# Designing a minibinder for an AbiEi antitoxin C-terminal domain-containing protein

The target is an AbiEi antitoxin C-terminal domain-containing protein from Anaerolineae.

Target sequence: METSNFPTLVSQIYQSNLDLFTTKTLRDMMGENVPQATFFSMLGRLVKGKILQRLERDKYMLMGARIHDFRIANFLYEPSYVSLEAALNFHGVLSQFPYETASMTTRKPVTKIINGRTYRYVRIKTTLFWGYETIQRFLIAQPEKALLDLLYLKSKGLARIHIDELDLSKLDKVRFASYSKKFPPIKGTDIL

Starting binder: NSDEDIEGRKDLSISYKKLLKLLKENDFEIEKIIDGDGVALFVAENGKYALYVMVLDAENEDEEAEVFIFRFKNEAAAKKFAQEQKKGFE

The two are predicted to dock like this:
Amino acid sequence: METSNFPTLVSQIYQSNLDLFTTKTLRDMMGENVPQATFFSMLGRLVKGKILQRLERDKYMLMGARIHDFRIANFLYEPSYVSLEAALNFHGVLSQFPYETASMTTRKPVTKIINGRTYRYVRIKTTLFWGYETIQRFLIAQPEKALLDLLYLKSKGLARIHIDELDLSKLDKVRFASYSKKFPPIKGTDIL
Amino acid sequence: NSDEDIEGRKDLSISYKKLLKLLKENDFEIEKIIDGDGVALFVAENGKYALYVMVLDAENEDEEAEVFIFRFKNEAAAKKFAQEQKKGFE
């Protein structure tokens, strides 16, 4: 029995410089020679011992890590990018801070509540799954795409927009027009 | 060598309360090894099956937990394994 492998796993977790782990990542750190029951017992030890916090099935966070909410959003449900009001607030287009982090995904819609925070995932067609970039190690829609995602949802009766709450000076009008052509016709894109 | 004693594995997403009910309905006797801080670990046996069971998110009994079940070839093997793992939780 290799019950003494636990210190090695703990050392590898801290040496990895990772804050977010899947079960597979943790298993790969241990190597193939560790029996499955022993590995899962060690996983239980990591959680009970407060080295890791379980976010949901197969997803763990280093206890005490200070991780940007949008990195967590990306990790919880792949593929996804932060969009809508959360992205608009990040880019300064919307001044009010939203309660939830909303992301677009090509998978079925879901809402997750993790550590008292709401992560909402809204389905968008694969042909519209673009217009995001990596900022501060998370995927987030460019401001023009975040607004178009929101307008698209509004056109389907799935969102409301208060235009007078938006600082449209933060948007590139040429980019917005270019991006809007890649959507099905959307009412209300003439606000720019 | 603990792999030689293991005959099967099953993962479930089920509430801890429902898991315990199902085990008792199937005549399993349960010996708790660890229970606290969101983790439960126990041995369950009923004369036909000997199981080593670990549950994550066990504190909220009404919400689904993640359950890992390992079937051992006999009760003695399961209990020996559980006692070895208990030392790591101490």
């Amino acid at each position: 029995m290799e019950t003494s492998n636990f210190p090695t796993l703990v050392s590898q977790i801290y040496q990895s410089n990772l804050d977010l782990f899947t079960t597979k990542t943790l298993r790969d750190m241990m190597g193939e020679n560790v029996p499955q029951a022993t590995f899962f017992s060690m996983l239980g030890r990591l959680v009970k011992g407060k080295i890791l916090q379980r976010l949901e099935r197969d997803k763990y966070m280093l206890m005490g890590a200070r991780i940007h909410d949008f990195r967590i959003a990306n990790f919880l449900y792949e593929p996804s990018y932060v969009s809508l009001e959360a992205a608009l607030n990040f880019h300064g287009v919307l001044s009010q801070f939203p309660y939830e982090t909303a992301s677009m995904t090509t998978r079925k819609p879901v809402t997750k509540i993790i550590n008292g925070r709401t992560y909402r995932y809204v389905r968008i067609k694969t042909t519209l799954f673009w217009g995001y970039e990596t900022i501060q190690r998370f995927l987030i829609a460019q401001p023009e795409k975040a607004l178009l995602d929101l307008l698209y949802l509004k056109s389907k009766g799935l969102a409301r927009i208060h235009i007078d709450e938006l600082d449209l000076s933060k948007l590139d009008k040429v980019r917005f027009a270019s991006y809007s052509k890649k959507f099905p016709p959307i009412k209300g894109t003439d606000i720019l | 060598n603990s792999d030689e004693d293991i005959e099967g594995r099953k993962d479930l997403s089920i509430s801890y309360k429902k898991l315990l009910k199902l085990l008792k309905e199937n005549d399993f006797e349960i010996e708790k090894i660890i229970d606290g801080d969101g983790v439960a670990l126990f041995v369950a046996e009923n004369g036909k099956y000997a199981l080593y069971v670990m549950v994550l998110d066990a504190e909220n009994e009404d919400e689904e937990a993640e359950v890992f079940i390992f079937r051992f070839k006999n009760e003695a093997a399961a209990k020996k394994f559980a006692q070895e793992q208990k030392k790591g939780f101490e």

All structures and binding outcomes here come from computation rather than measurement.

## L41I

Q: Binder L41, in the second strand, has no lasting contact with the target. What does isoleucine do here?

A: The substitution is predicted to be harmless. I41 also stays clear of the target, so reshaping this side chain probably matters little. The starting design remains the parent.

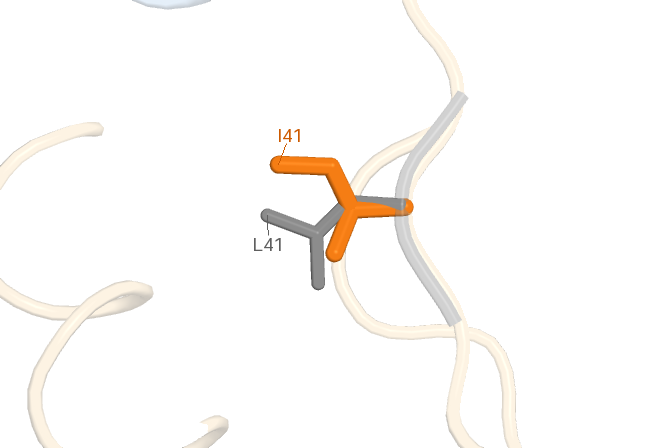
L41I, with no target residue near enough to draw; close-ups show old side chains in gray, new ones in orange and target residues in blue. Here and below, any dashes link polar atoms that lie close in one sampled model; only those that persist from model to model count as bonds in the text.

## M54Q

Q: Binder M54, in the third strand, rests against target F40 and G44. Can glutamine take its place?

A: Computed binding goes down sharply, and the mutant cannot be placed reliably on the target. A polar amide probably suits this nonpolar patch poorly. The parent keeps M54.

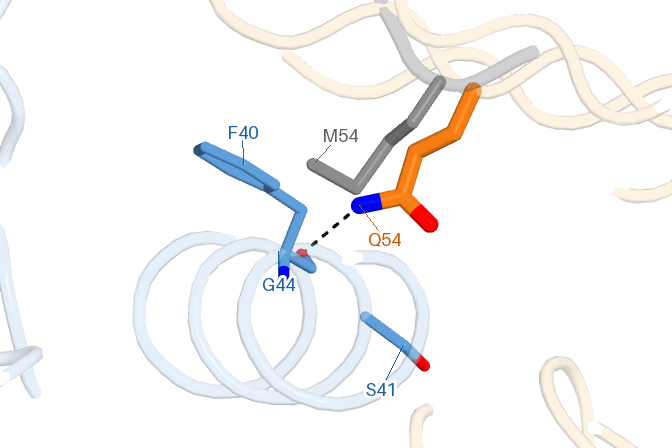
M54Q beside target F40, S41 and G44.

## D62E

Q: Binder D62 sits in a loop, without steady target contact. Does a longer acid matter?

A: Predicted affinity is essentially unchanged. E62 keeps the charge and finds no partner either, and is not retained.

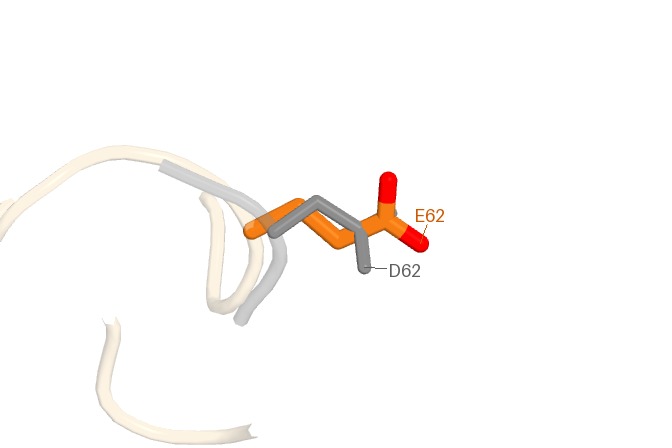
D62E, with no target residue close enough to show.

## G88E

Q: Binder G88, in the second helix, hydrogen-bonds through its backbone to target R45. What happens with glutamate?

A: This is expected to hurt badly, and no dependable bound structure emerges. An acid near arginine looks attractive, but there may be no room for it. Glycine stays.

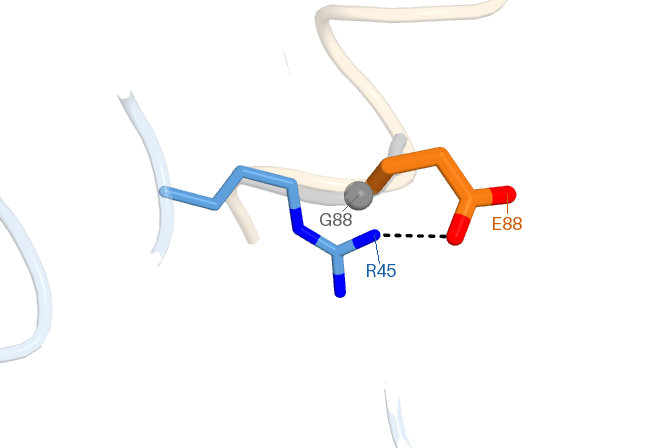
G88E beside target R45.

## D57Y

Q: Binder loop residue D57 lies against target R54 and forms a salt bridge with it. How does tyrosine fare?

A: Predicted affinity increases, although Y57 makes no steady target contact. Elsewhere, binder D37 gains a salt bridge to target K50, binder V39 reaches target G44, and binder E66 no longer sits near the like-charged target D58. The benefit may come from this resettling. The mutant becomes the parent.

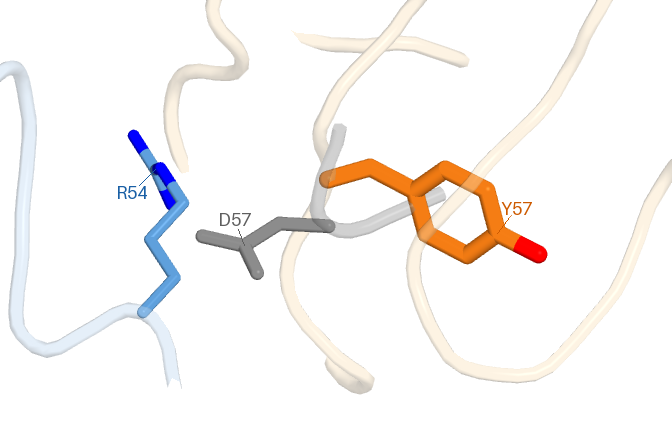
D57Y beside target R54.

## E84H

Q: Binder E84, in the second helix, has no persistent target partner. What about histidine?

A: The substitution is predicted to be harmful. H84 only grazes target E2, which does not explain the loss. The parent keeps E84.

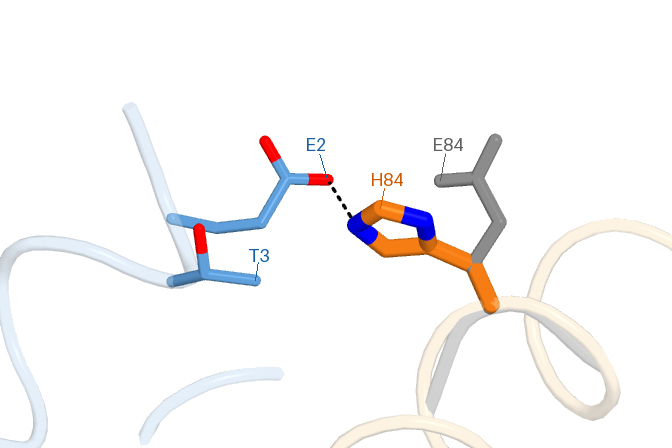
E84H near target E2 and T3.

## D3W

Q: Binder loop residue D3 touches target P35. What follows from a bulky tryptophan?

A: Computed binding holds about level. W3 finds no stable contact, binder R9 loses target Q36 and F40, and binder E66 again approaches target D58. These N-terminal contacts seem to contribute little. The parent is unchanged.

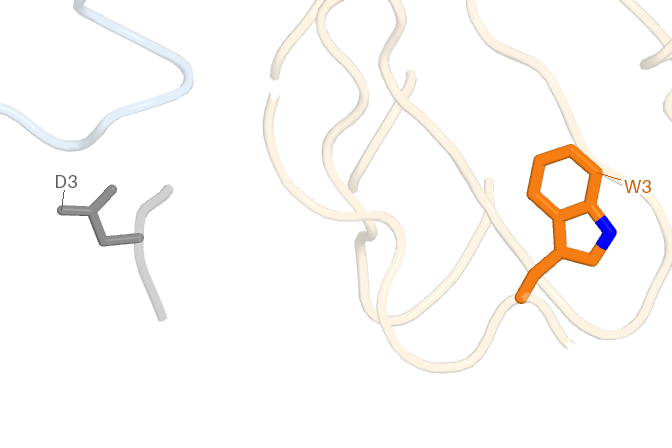
D3W, with the old binder overlaid on the new pose and no target residue near enough to draw.

## M54V+E66D

Q: Binder M54 covers target F40 and G44. Binder E66, in the fourth strand, touches target R54 and R57, salt-bridges to R54, and hydrogen-bonds to Y60 and the D58 backbone. What if both side chains shrink?

A: The pair is expected to help. V54 still meets target F40, while D66 keeps the R54 salt bridge and R57 contact. The other contacts of both positions lapse, and binder L56 leaves target R54, so contacts alone do not explain the gain.

Valine favors strands and, unlike glutamine, is nonpolar, which may matter, but neither substitution is tested alone. Both enter the parent.

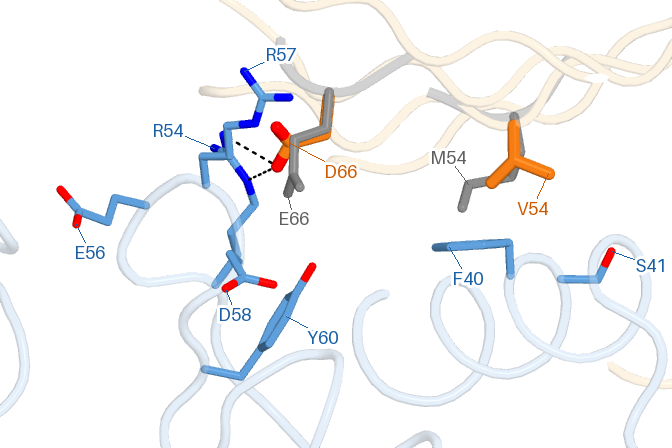
M54V+E66D with target residues including F40, R54, R57 and Y60.

## L56I+E63A

Q: Binder L56, in the third strand, nestles against target L43 and Y60, while loop residue E63 has no steady contact. How do isoleucine and alanine compare?

A: Predicted affinity hardly moves. I56 adds target G44, V47 and R54 to its neighbors, binder D66 hydrogen-bonds to target Y60, and A63 remains unengaged. Broader contact need not improve a prediction, though the substitutions could offset each other. Neither is carried forward from this mutant.

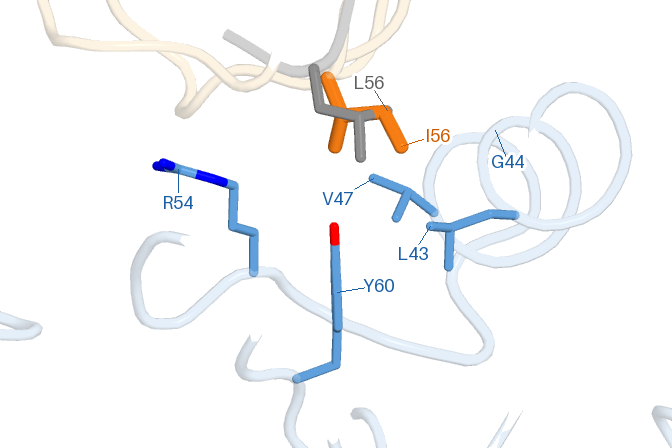
L56I among target L43, G44, V47, R54 and Y60.

## F70Y

Q: Binder F70, in the fourth strand, lies against target Q36, A37 and F40. What does an added hydroxyl do?

A: Predicted affinity decreases steeply. Y70 keeps target Q36 and A37, but both it and binder R9 lose target F40. The hydroxyl may shift the ring away from a favorable aromatic contact. F70 stays.

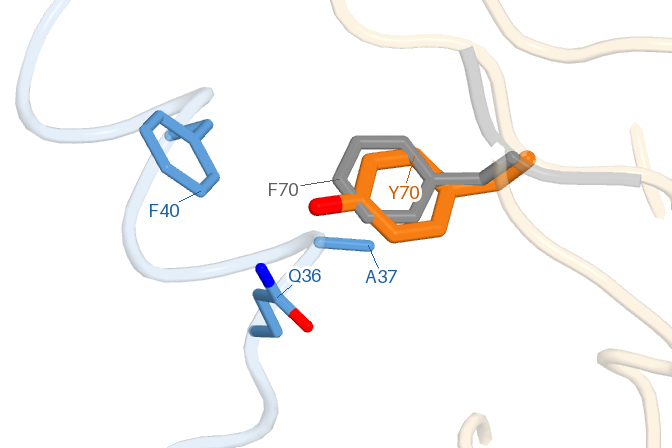
F70Y against target Q36, A37 and F40.

## F81L

Q: Binder F81, in the second helix, contacts target A37. How does leucine perform?

A: It is predicted to be harmless. L81 only brushes target A37 and T38, while binder Y52 moves against A37, perhaps compensating. With no clear gain, the parent keeps F81.

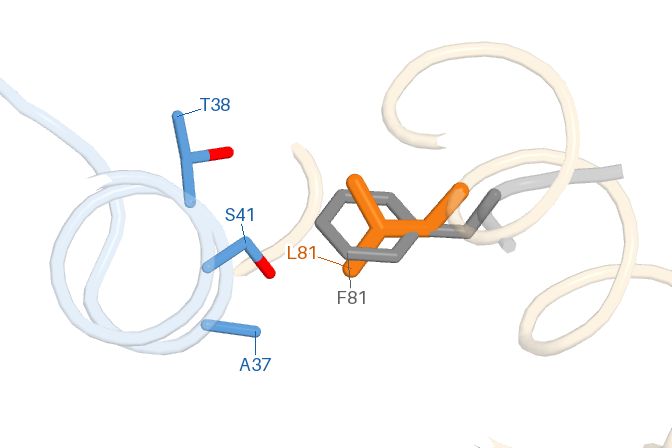
F81L near target A37, T38 and S41.

## L56P+D66N

Q: Binder L56 touches target L43 and Y60, and binder D66 salt-bridges to target R54 and leans on R57. What do proline and asparagine bring?

A: Computed binding goes far down, leaving no trustworthy model of the complex. Proline can disrupt a strand, and asparagine lacks the charge for a salt bridge. Either could be responsible, and both are dropped.

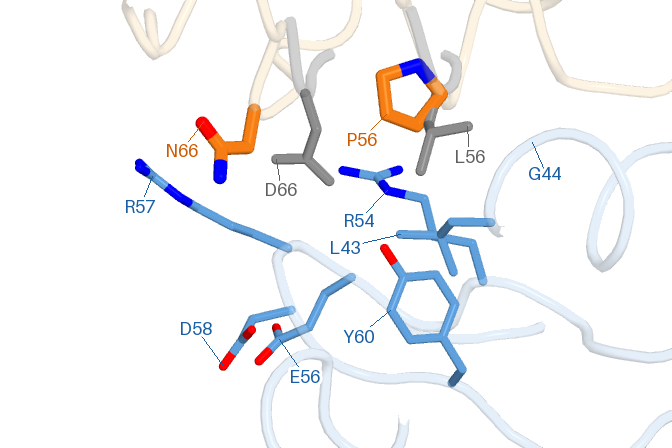
L56P+D66N overlaid on the earlier design's pose, with target residues including L43, R54, R57 and Y60.

## R9D+V39N

Q: Binder loop residue R9 touches target Q36 and F40, hydrogen-bonding to Q36. Binder V39, in the second strand, meets target G44, V47 and K48. What if they become aspartate and asparagine?

A: The combination is predicted to be very harmful, and its binding position is uncertain. N39 would bring a polar group to a largely nonpolar contact, while D9 reverses a charge. Their effects cannot be separated, and the parent stands.

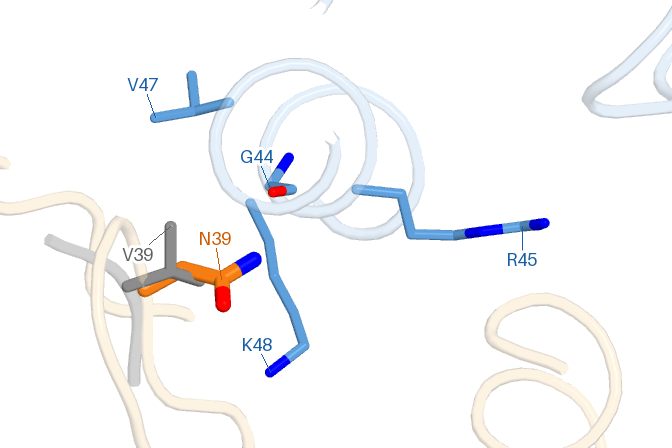
V39N beside target G44, R45, V47 and K48.

## D37F+Y52F

Q: Binder loop residue D37 lies against target K48 and salt-bridges to K48 and K50. Binder Y52, in the third strand, hydrogen-bonds to target S41. How does phenylalanine do at both?

A: Predicted affinity decreases greatly. F37 only skims target V47 and K48, and F52 skims A37. Binder G36 loses its backbone hydrogen bond to target K48, though binder Q85 gains a hydrogen bond to target S41. Lost polar pairings are a likely cause, with each substitution's share unknown. Neither is kept.

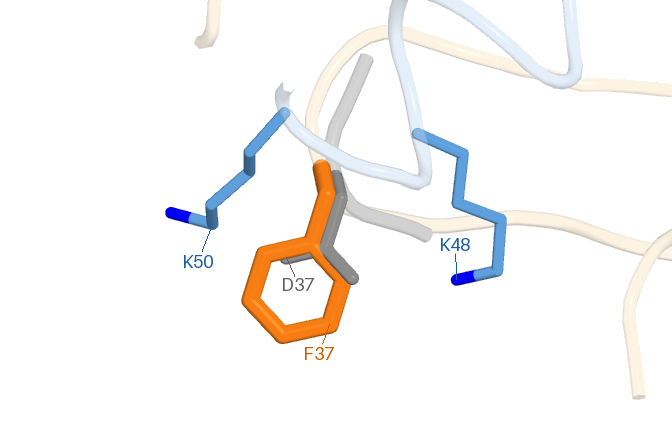
D37F near target K48 and K50.

## R9G+L56I

Q: Binder R9 contacts target Q36 and F40, and binder L56 contacts target L43 and Y60. What happens when glycine at 9 accompanies isoleucine at 56?

A: Computed binding goes up. The backbones of binder G9 and L12 now hydrogen-bond to target R57, while the binder's S13 loses that partner and its D3 leaves target P35. I56 reaches target L43, V47, R54 and Y60. Binder D66 gains a hydrogen bond to target Y60, and binder F68 meets target L43.

Glycine may let the loop rearrange. L56I brought no gain alongside E63A, which hints at a role for R9G without isolating it. This mutant becomes the parent.

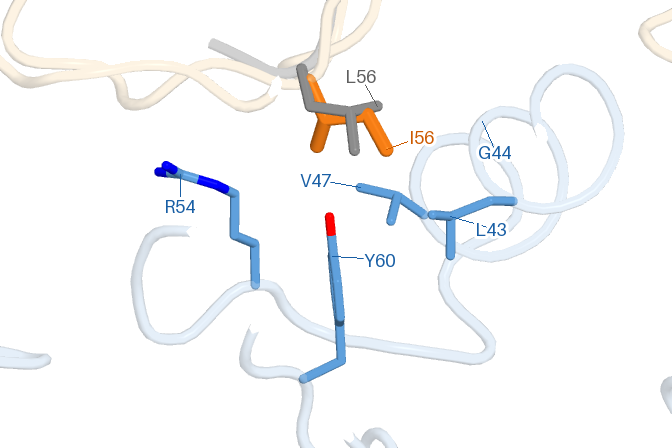
L56I surrounded by target L43, G44, V47, R54 and Y60.

## G88A

Q: Binder G88 still offers its backbone to target R45. What does a methyl group change?

A: Alanine is expected to hurt. A88 preserves the hydrogen bond and adds contact with target R45, so the contacts give no clear explanation. Together with the larger predicted loss for glutamate, this suggests tight space or a backbone shape that prefers glycine. G88 stays.

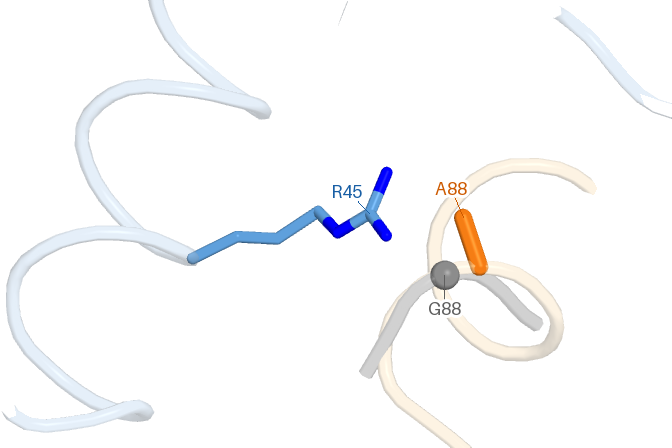
G88A beside target R45.

## What the target wants

The best design carries R9G+M54V+L56I+D57Y+E66D. Its predicted binding is far better than the starting design's, and its interface is modelled with confidence.

Final binder: NSDEDIEGGKDLSISYKKLLKLLKENDFEIEKIIDGDGVALFVAENGKYALYVVVIYAENEDEEADVFIFRFKNEAAAKKFAQEQKKGFE

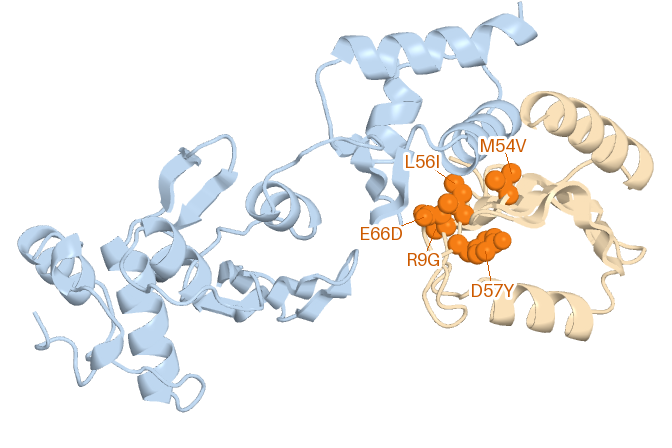
The whole final complex, with the target pale blue, the binder pale orange and side chains that differ from the start as orange spheres.

The predictions favor nonpolar side chains over the target helix bearing F40, L43, G44 and V47. Binder V54, F68 and F70 cover target F40, binder V39 and I56 meet V47, and binder F89 lies along G44, R45 and K48. Binder position 81 accepts leucine as well as phenylalanine.

Around this core, the favored design pairs acids with the target's basic residues: binder D37 with K48, D66 with R54, and E64 with R57. Binder Y52 hydrogen-bonds to target S41, and the backbones of binder G9 and G88 reach target R57 and R45, respectively. Not every salt bridge is needed, since tyrosine is preferred to aspartate at binder position 57.

In the binder, the predictions argue against glutamine at 54, tyrosine at 70, histidine at 84, and alanine or glutamate at 88. They also disfavor L56P+D66N, R9D+V39N and D37F+Y52F, though only as pairs.